Residue replacements in an antibody Fv designed against a bacterial antitoxin

Target, a bacterial antitoxin: MGYYKTIEGKKYDGELLDHAEKMTSGSGDGRISMADAEKLIKAVKDGDSYTDIEKDSVSYIRKNYKWTDAADEWFRAEVKKWAATK

Starting Fv, numbered sequentially along each chain: VH: QVQLVQSGAEVKKPGASVKVSCKASGYTFTDYYINWVRQAPGQGLEWMGWINTDSGDTNYAQKVQGRVTMTADTSTSTAYMDLRSLRSDDTAVYYCARGGKAWSNYYYGEMDVWGQGTTVTVSS VL: DIVMTQTPLSLSVTPGQPASISCKSSQSLPEDFANIEEYWYLQKPGQPPQLLIYEFAVRASGVPDRFSGSGSGTDFTLKISRVEAEDVGIYYCMQDYKGTLTFGQGTKVEIK

Predicted complex (target, then binder):
């Protein structure tokens, strides 16, 4: 039962994109923080598989949102570690 | 629409230099790295280096360090690869390829657009 | 110096059957995952290479879903669930480690 967003004809996990949008809008510096990255990882790990839609959504978020350097480095490593257990 | 067009084939003698051009169109040239990759006849792909087209920063493969210079002319949206002191084992097809976003430190090797290749033959 | 080792070097496949290509990096720093990226490229006969897989498992634009990538640190796999005639060519893995790019030696895939 997925909630999806379509951007330029490609389908993404709508909940993941909503998280990233919420984390970068409003107060703060508009960057995904370390705390935000930890929440995103948790959302990606919900469910026991790393689906194609999740892969596309993670790649989109990494490329189209601003990150602190620490969060970017940590998130990149955590996604790979988790995917390697699958 | 997004396109990389390279200069024509070259025949050189050992000890000479070659300069291959790579003209970009259909996108903002300074937004992306440019990689250079070569392929000797019957052989696999060999990465030679990249240039950050905005800053001019470069990173060269160890095997060609000291013999290669990569440059970018932002006014003409053209990247150049100059290889000096040519040897017969430099005979190859030389490709330019667009890498990832130049403002990022992580996507150098995401080469989604490639030039057509430039054949360089080095023979005595 | 990093060496990327592909197996097999040559693969002859009946159309419609699966294929699998393995790639192993001599890089032995799995805890440095943030600085490692993995890619797969296809070079069809007479063409420049084309990107198939980036971010170890994300398909490039226009790449059919019969292609999939997976990996764990230094070991990476490309799978083709059903090989088609248009899939012939030489497949290369590539590792980006801190901006230094290294290709594997290539795997030639052909149709029986």

All structures and effects on binding described here are predicted by computation, and none has been measured in the laboratory.

The first variant carries light E37→Y and light E55→Q. In the starting design, light E37 forms salt bridges with target R62, R76 and K80, while light E55 pairs with target R62 and K63 and hydrogen-bonds to target S59. The calculation strongly disfavors the variant, so the starting design remains the template, the best design so far on which each variant is built. No reliable binding geometry emerges. Removing carboxylates from such a basic surface is a plausible cause, although the replacements cannot be judged separately.

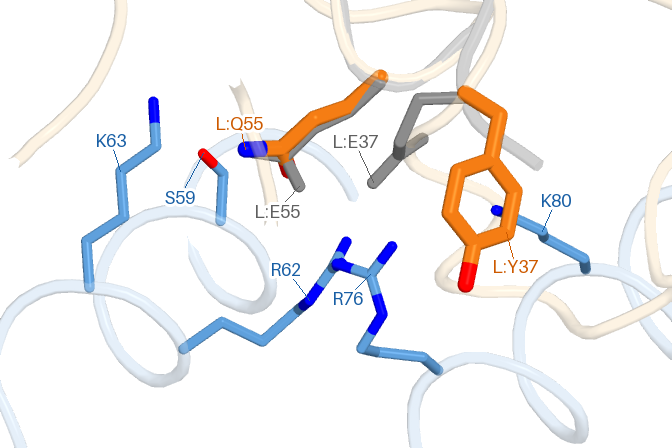
Light E37→Y and E55→Q are laid onto the template's pose beside target S59, R62, K63, R76 and K80, with old side chains gray, new ones orange and target residues blue. Only one of the repeated predictions is pictured each time, with dashes for its possible hydrogen bonds; the text counts only contacts that most of the models share.

Light A34→S is combined with light F56→P. Light A34 rests against target E73 and makes a backbone hydrogen bond to target R76, and light F56 lies against target K80 and A83. Together the replacements are predicted to impair binding severely, and the Fv cannot be placed with confidence. Proline removes the aromatic ring and may distort CDR-L2, but serine could also contribute.

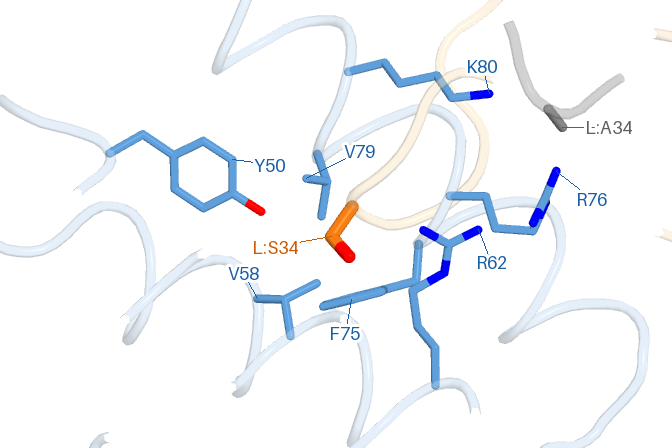
Light A34→S is laid onto the template's pose near target Y50, V58, R62, F75, R76, V79 and K80.

Light A34→I, made alone, enlarges the same alanine next to target E73 and R76. Predicted binding is essentially unchanged, and the template is kept. Isoleucine preserves the alanine's contacts and reaches target A77, but light F33 loses contact with target K81 and light E37 loses its salt bridge to target K80. The gain and the losses may cancel.

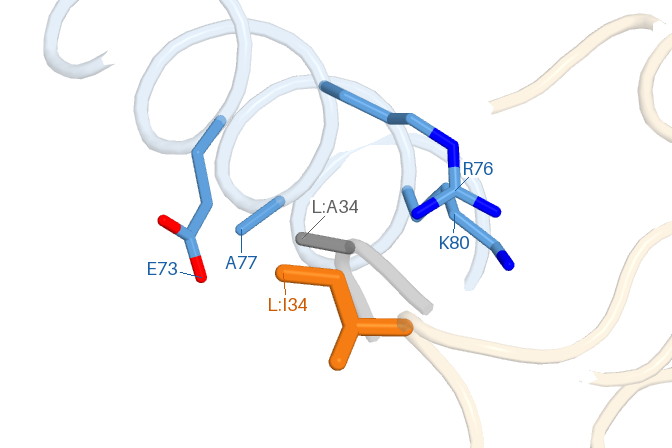
Light A34→I is shown with target E73, R76, A77 and K80.

The next variant pairs heavy S104→I with light F33→Y. Heavy S104, in CDR-H3, has no persistent target contact, whereas light F33, in CDR-L1, lies against target A77 and K81 and makes a backbone hydrogen bond to target K80. This variant is predicted to bind more tightly and becomes the template. Tyrosine keeps those contacts and adds packing against target K80, while isoleucine grazes target R62 and K63. Elsewhere, heavy Y106 gains a hydrogen bond to target D72, and light E37 parts from target R76. Fuller coverage of the target helix may help, but neither replacement is tested alone.

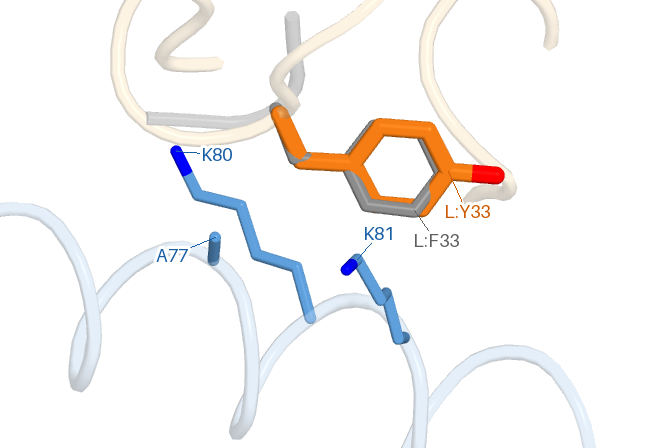
Light F33→Y is shown with target A77, K80 and K81.

Heavy I104→Q and light R59→K alter the isoleucine at the fringe of target R62 and K63 and the CDR-L2 arginine that pairs with target D52. The calculation shows no clear preference, and neither is adopted. Glutamine hydrogen-bonds to the backbone of target R62, and lysine maintains the salt bridge, which suggests that either basic side chain can serve there.

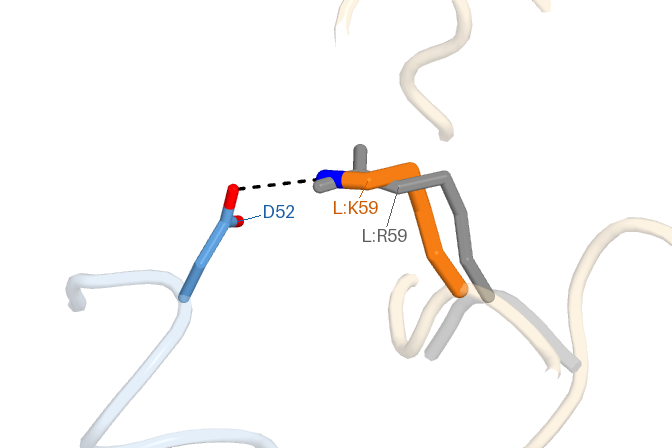
Light R59→K is shown with target D52.

Heavy K101→R replaces a CDR-H3 lysine in marginal contact with target K63. The predicted stability of the complex stays about the same, so lysine is retained. Arginine only brushes target K63 and N64, and a change that conserves charge at the edge of the interface probably has little to act on.

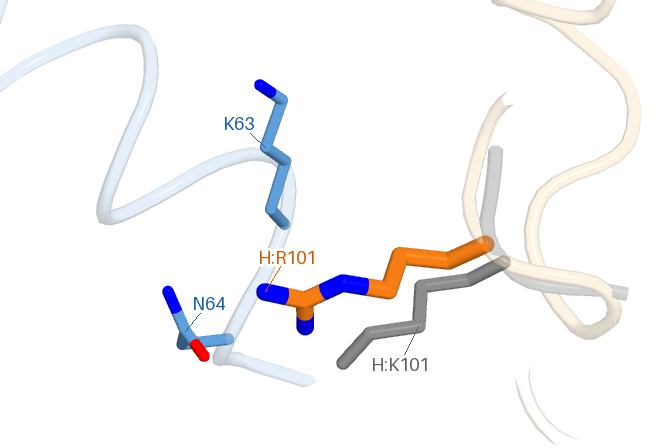
Heavy K101→R is shown with target K63 and N64.

Heavy E110→Q is made together with light E37→D. Heavy E110 forms a salt bridge with target K63, and light E37 now pairs with target R62 and K80. The variant is predicted to bind far more weakly and is discarded. Its placement is too uncertain for contacts to be assigned. Glutamine removes a charge and aspartate shortens the reach of another, so either could disrupt ion pairing.

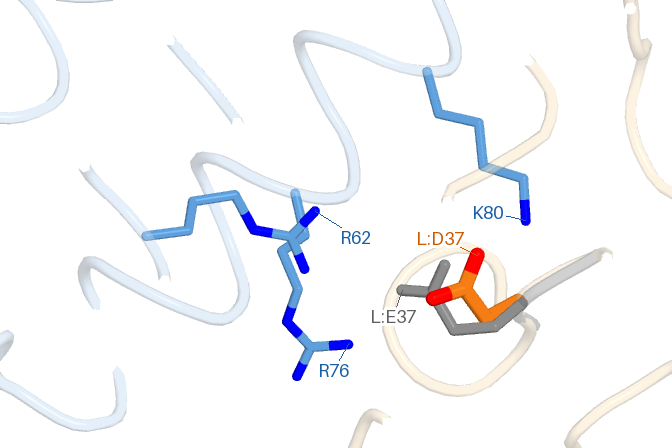
Light E37→D is shown with target R62, R76 and K80.

Light I36→A and light A57→L change a residue that makes a backbone hydrogen bond to target K80 and one that rests on target K55, respectively. The pair is predicted to improve binding, and both enter the template. Alanine keeps the backbone bond, and leucine spans target K55 and A83. Light E38 gains a salt bridge to target K80, although light Y33 loses its backbone bond to that lysine and light V58 its contact with target K55. Leucine may fill space between the target helices while alanine lets CDR-L1 adjust, but their shares are unresolved.

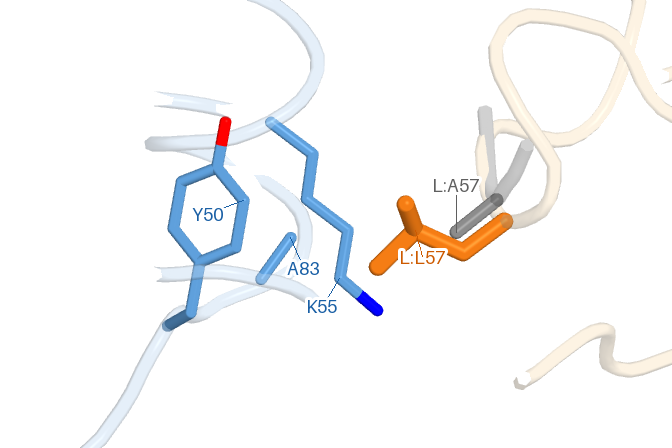
Light A57→L is shown with target Y50, K55 and A83.

Heavy Y107→R replaces a tyrosine that hydrogen-bonds to target R62 and lies along target K63. It is predicted to destabilize the complex greatly, and tyrosine stays. Arginine still contacts target K63 but brings its positive charge close to target R62, making repulsion the likely cause. Light Y54 gains a hydrogen bond to target K63, while light L57 loses contact with target A83.

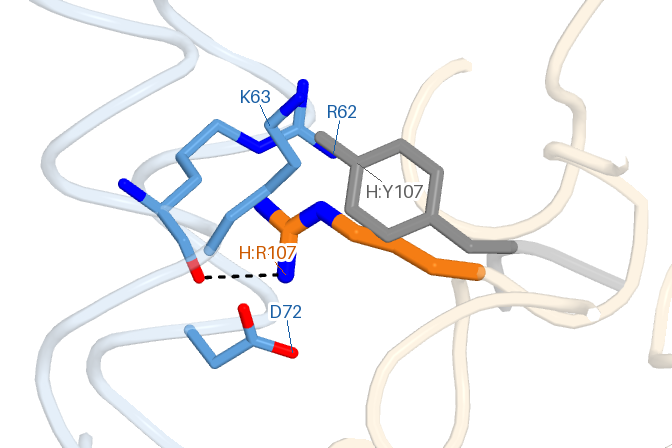
Heavy Y107→R is shown with target R62, K63 and D72.

Light A34→D accompanies light Y54→N. The alanine contacts target E73 and R76, and the tyrosine, a framework residue, hydrogen-bonds to target S59. The variant is disfavored by the calculation and set aside. The Fv shifts on the target: asparagine keeps the bond to target S59, but aspartate finds no lasting partner. Light Y33 loses its packing against target K80 and light E55 parts from target S59, while heavy K101 and light E37 gain contacts with target K63 and R76, respectively. Repulsion between the aspartate and target E73 may drive the shift, though the asparagine cannot be excluded.

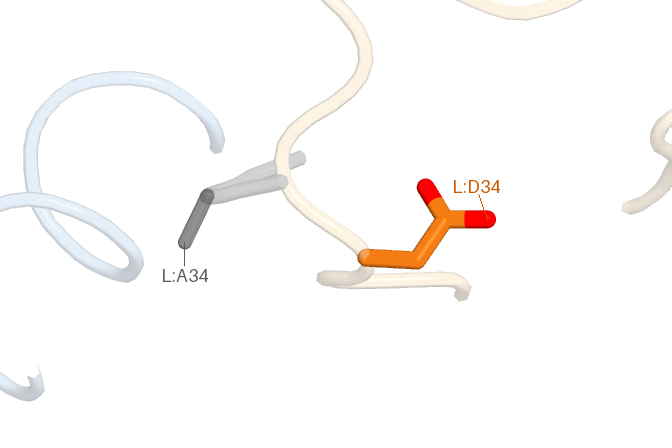
Light A34→D is shown with the template laid onto the new pose and no target residue near enough to draw.

Light Y54→I, on its own, replaces the tyrosine that hydrogen-bonds to target S59. It is predicted to stabilize the complex and is carried forward. Isoleucine gives up the hydrogen bond and makes only glancing contact with target S59 and K63. The bond thus appears dispensable, but the contacts do not explain the gain.

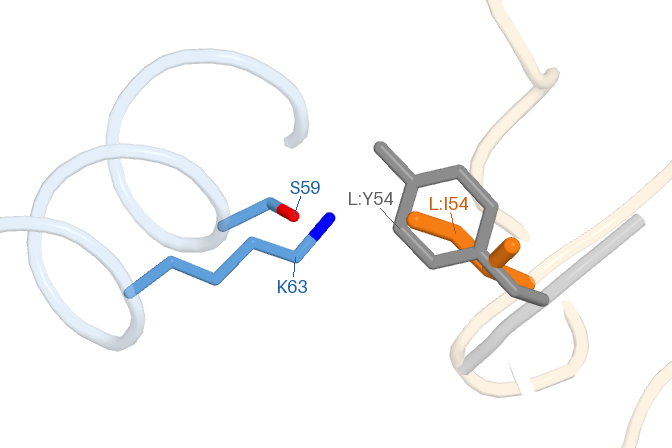
Light Y54→I is shown with target S59 and K63.

Heavy Y106→S changes a CDR-H3 tyrosine that hydrogen-bonds to target D72 and lies against target D72 and R76. Binding is predicted to be weaker, and the template stands. Serine scarcely reaches target R76, suggesting that a hydroxyl is of little use here without the ring that extends it and supplies packing surface.

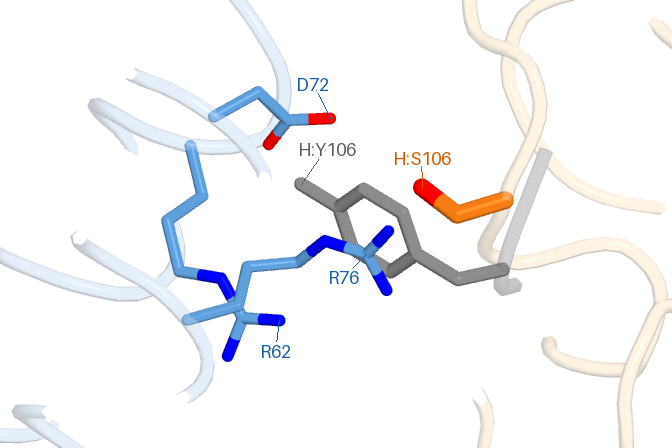
Heavy Y106→S is shown with target R62, D72 and R76.

Light R59→T replaces the arginine paired with target D52. The calculation strongly disfavors it, and arginine is retained. Threonine only skims target K10 and D56, and light F56 loses contact with target A83, although light Y33 regains its backbone bond to target K80. Together with the tolerated lysine, this points to a need for a long, positively charged side chain opposite target D52.

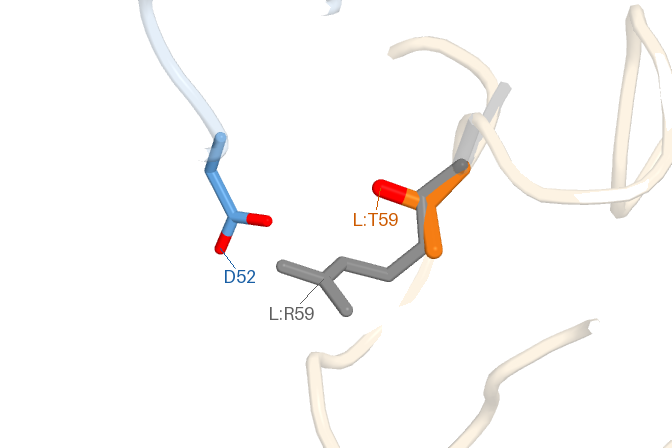
Light R59→T is shown with target D52.

Light F56→V substitutes a branched aliphatic residue for the ring lying against target K80 and A83. The variant is predicted to bind much more weakly and is not kept. Valine makes no sustained target contact. Light Y33 recovers its backbone bond to target K80 and light E55 its salt bridge to target K63, but these apparently cannot make up for the ring's packing.

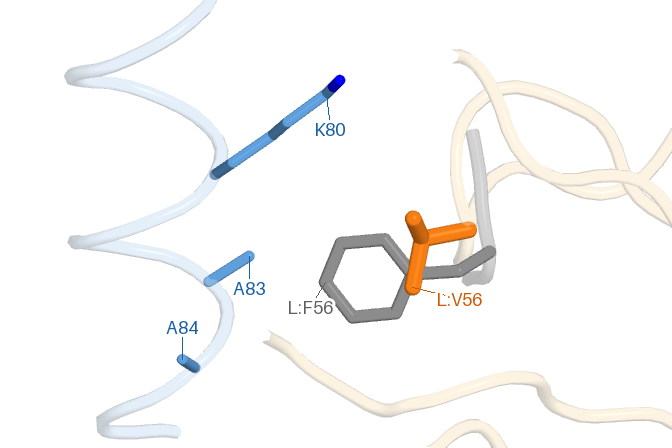
Light F56→V is shown with target K80, A83 and A84.

Heavy E110→D shortens the acidic side chain paired with target K63. This replacement is favored by the calculation and joins the template. Aspartate preserves the salt bridge, light E55 also pairs with target K63, and heavy Y106 gains a hydrogen bond to target R76. The shorter side chain may hold the lysine where both carboxylates can reach it.

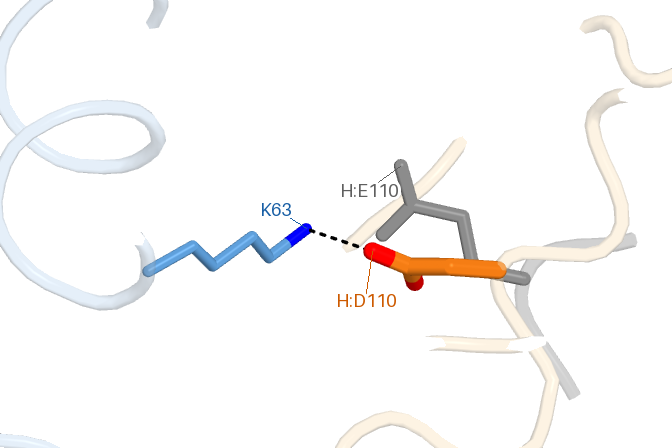
Heavy E110→D is shown with target K63.

Heavy Y107→F is combined with heavy D110→N. The tyrosine lies against target R62 and K63 and hydrogen-bonds to the arginine, while the aspartate pairs with the lysine. The combination is predicted to impair binding greatly, leaving the template as it is. Phenylalanine keeps the packing without the hydrogen bond, and asparagine hardly contacts target K63. Heavy Y106, light Y33 and light A34 also lose interactions with target R76, A77 and E73, respectively. Because both replacements roughly conserve shape, the missing hydroxyl, the missing charge or both are probably responsible.

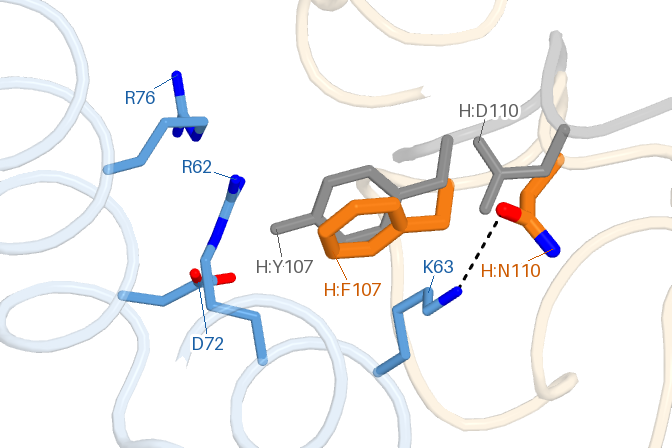
Heavy Y107→F and D110→N are shown with target R62, K63, D72 and R76.

Light E37→Y is next paired with light E55→D. Both glutamates form salt bridges with target R62, and light E55 also engages target S59 and K63. The variant is predicted to destabilize the complex severely and is dropped. Tyrosine hydrogen-bonds to target R76, while aspartate pairs with target R62 and K80 and leaves target S59 and K63. Heavy Y106 loses its bond to target R76, and light F56 and L57 lose contact with target A84 and A83, respectively. Both the charge and the reach of these glutamates may matter, though neither is changed alone.

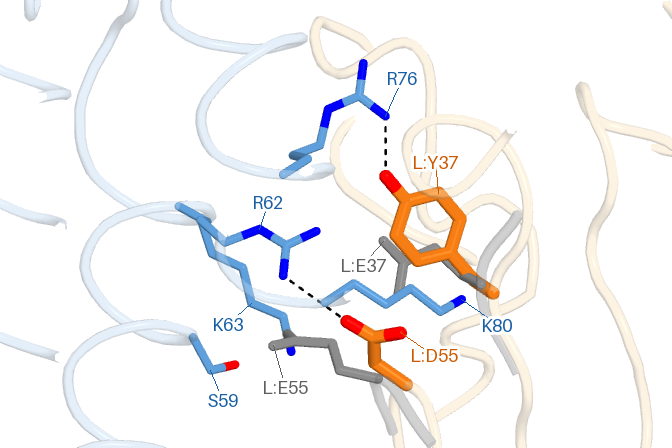
Light E37→Y and E55→D are shown with target S59, R62, K63, R76 and K80.

Heavy I104→T replaces an isoleucine that now rests against target K63. The effect on predicted binding is neutral, and isoleucine is kept. Threonine has no consistent target contact; light E37 gains a salt bridge to target R76 as heavy Y106 loses its hydrogen bond to it. As with glutamine earlier, the result suggests a permissive position.

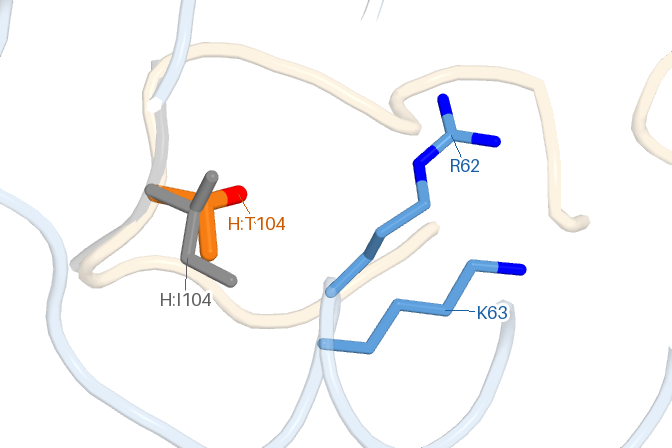
Heavy I104→T is shown with target R62 and K63.

The best design overall carries heavy S104→I and E110→D with light F33→Y, I36→A, Y54→I and A57→L. It is predicted to bind far more tightly than the starting Fv, and its interface is modelled with confidence.

Final Fv: VH: QVQLVQSGAEVKKPGASVKVSCKASGYTFTDYYINWVRQAPGQGLEWMGWINTDSGDTNYAQKVQGRVTMTADTSTSTAYMDLRSLRSDDTAVYYCARGGKAWINYYYGDMDVWGQGTTVTVSS VL: DIVMTQTPLSLSVTPGQPASISCKSSQSLPEDYANAEEYWYLQKPGQPPQLLIIEFLVRASGVPDRFSGSGSGTDFTLKISRVEAEDVGIYYCMQDYKGTLTFGQGTKVEIK

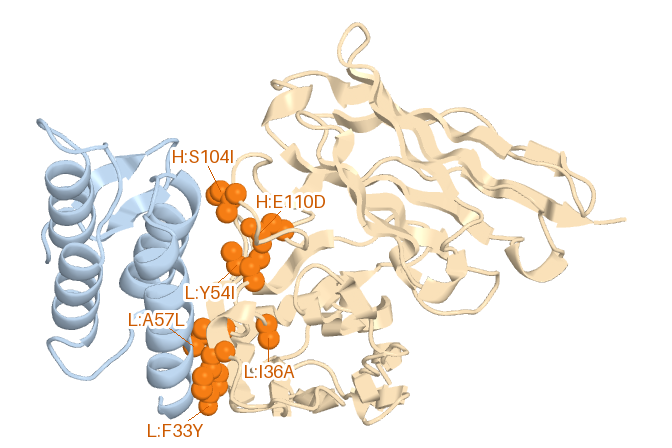
The whole final complex is shown with the target pale blue, the binder pale orange and the side chains that differ from the start as orange spheres.

Against this target, the predictions favor acidic side chains facing the basic helical surface: aspartate at heavy 110 for target K63, and glutamates at light 37, 55 and 38, which between them engage target R62, K63 and K80. The polarity reverses at light 59, where arginine or lysine pairs with target D52. Aromatic residues supply much of the modelled packing, with heavy Y106 on target R76, heavy Y107 on target R62 and K63, and light F56 on target K80, A83 and A84. Light Y33 and L57 extend this packing, although each is favored only as part of a pair of replacements. Isoleucine is preferred to tyrosine at light 54, while heavy 101 and 104 tolerate the alternatives tried.

The predictions argue against shrinking heavy Y106 or light F56, removing the charge at light 59, or placing a positive charge at heavy 107. On the less direct evidence of paired replacements, they also disfavor neutralizing heavy 110, neutralizing or shortening light E37 and E55, and putting an acid at light 34 beside target E73.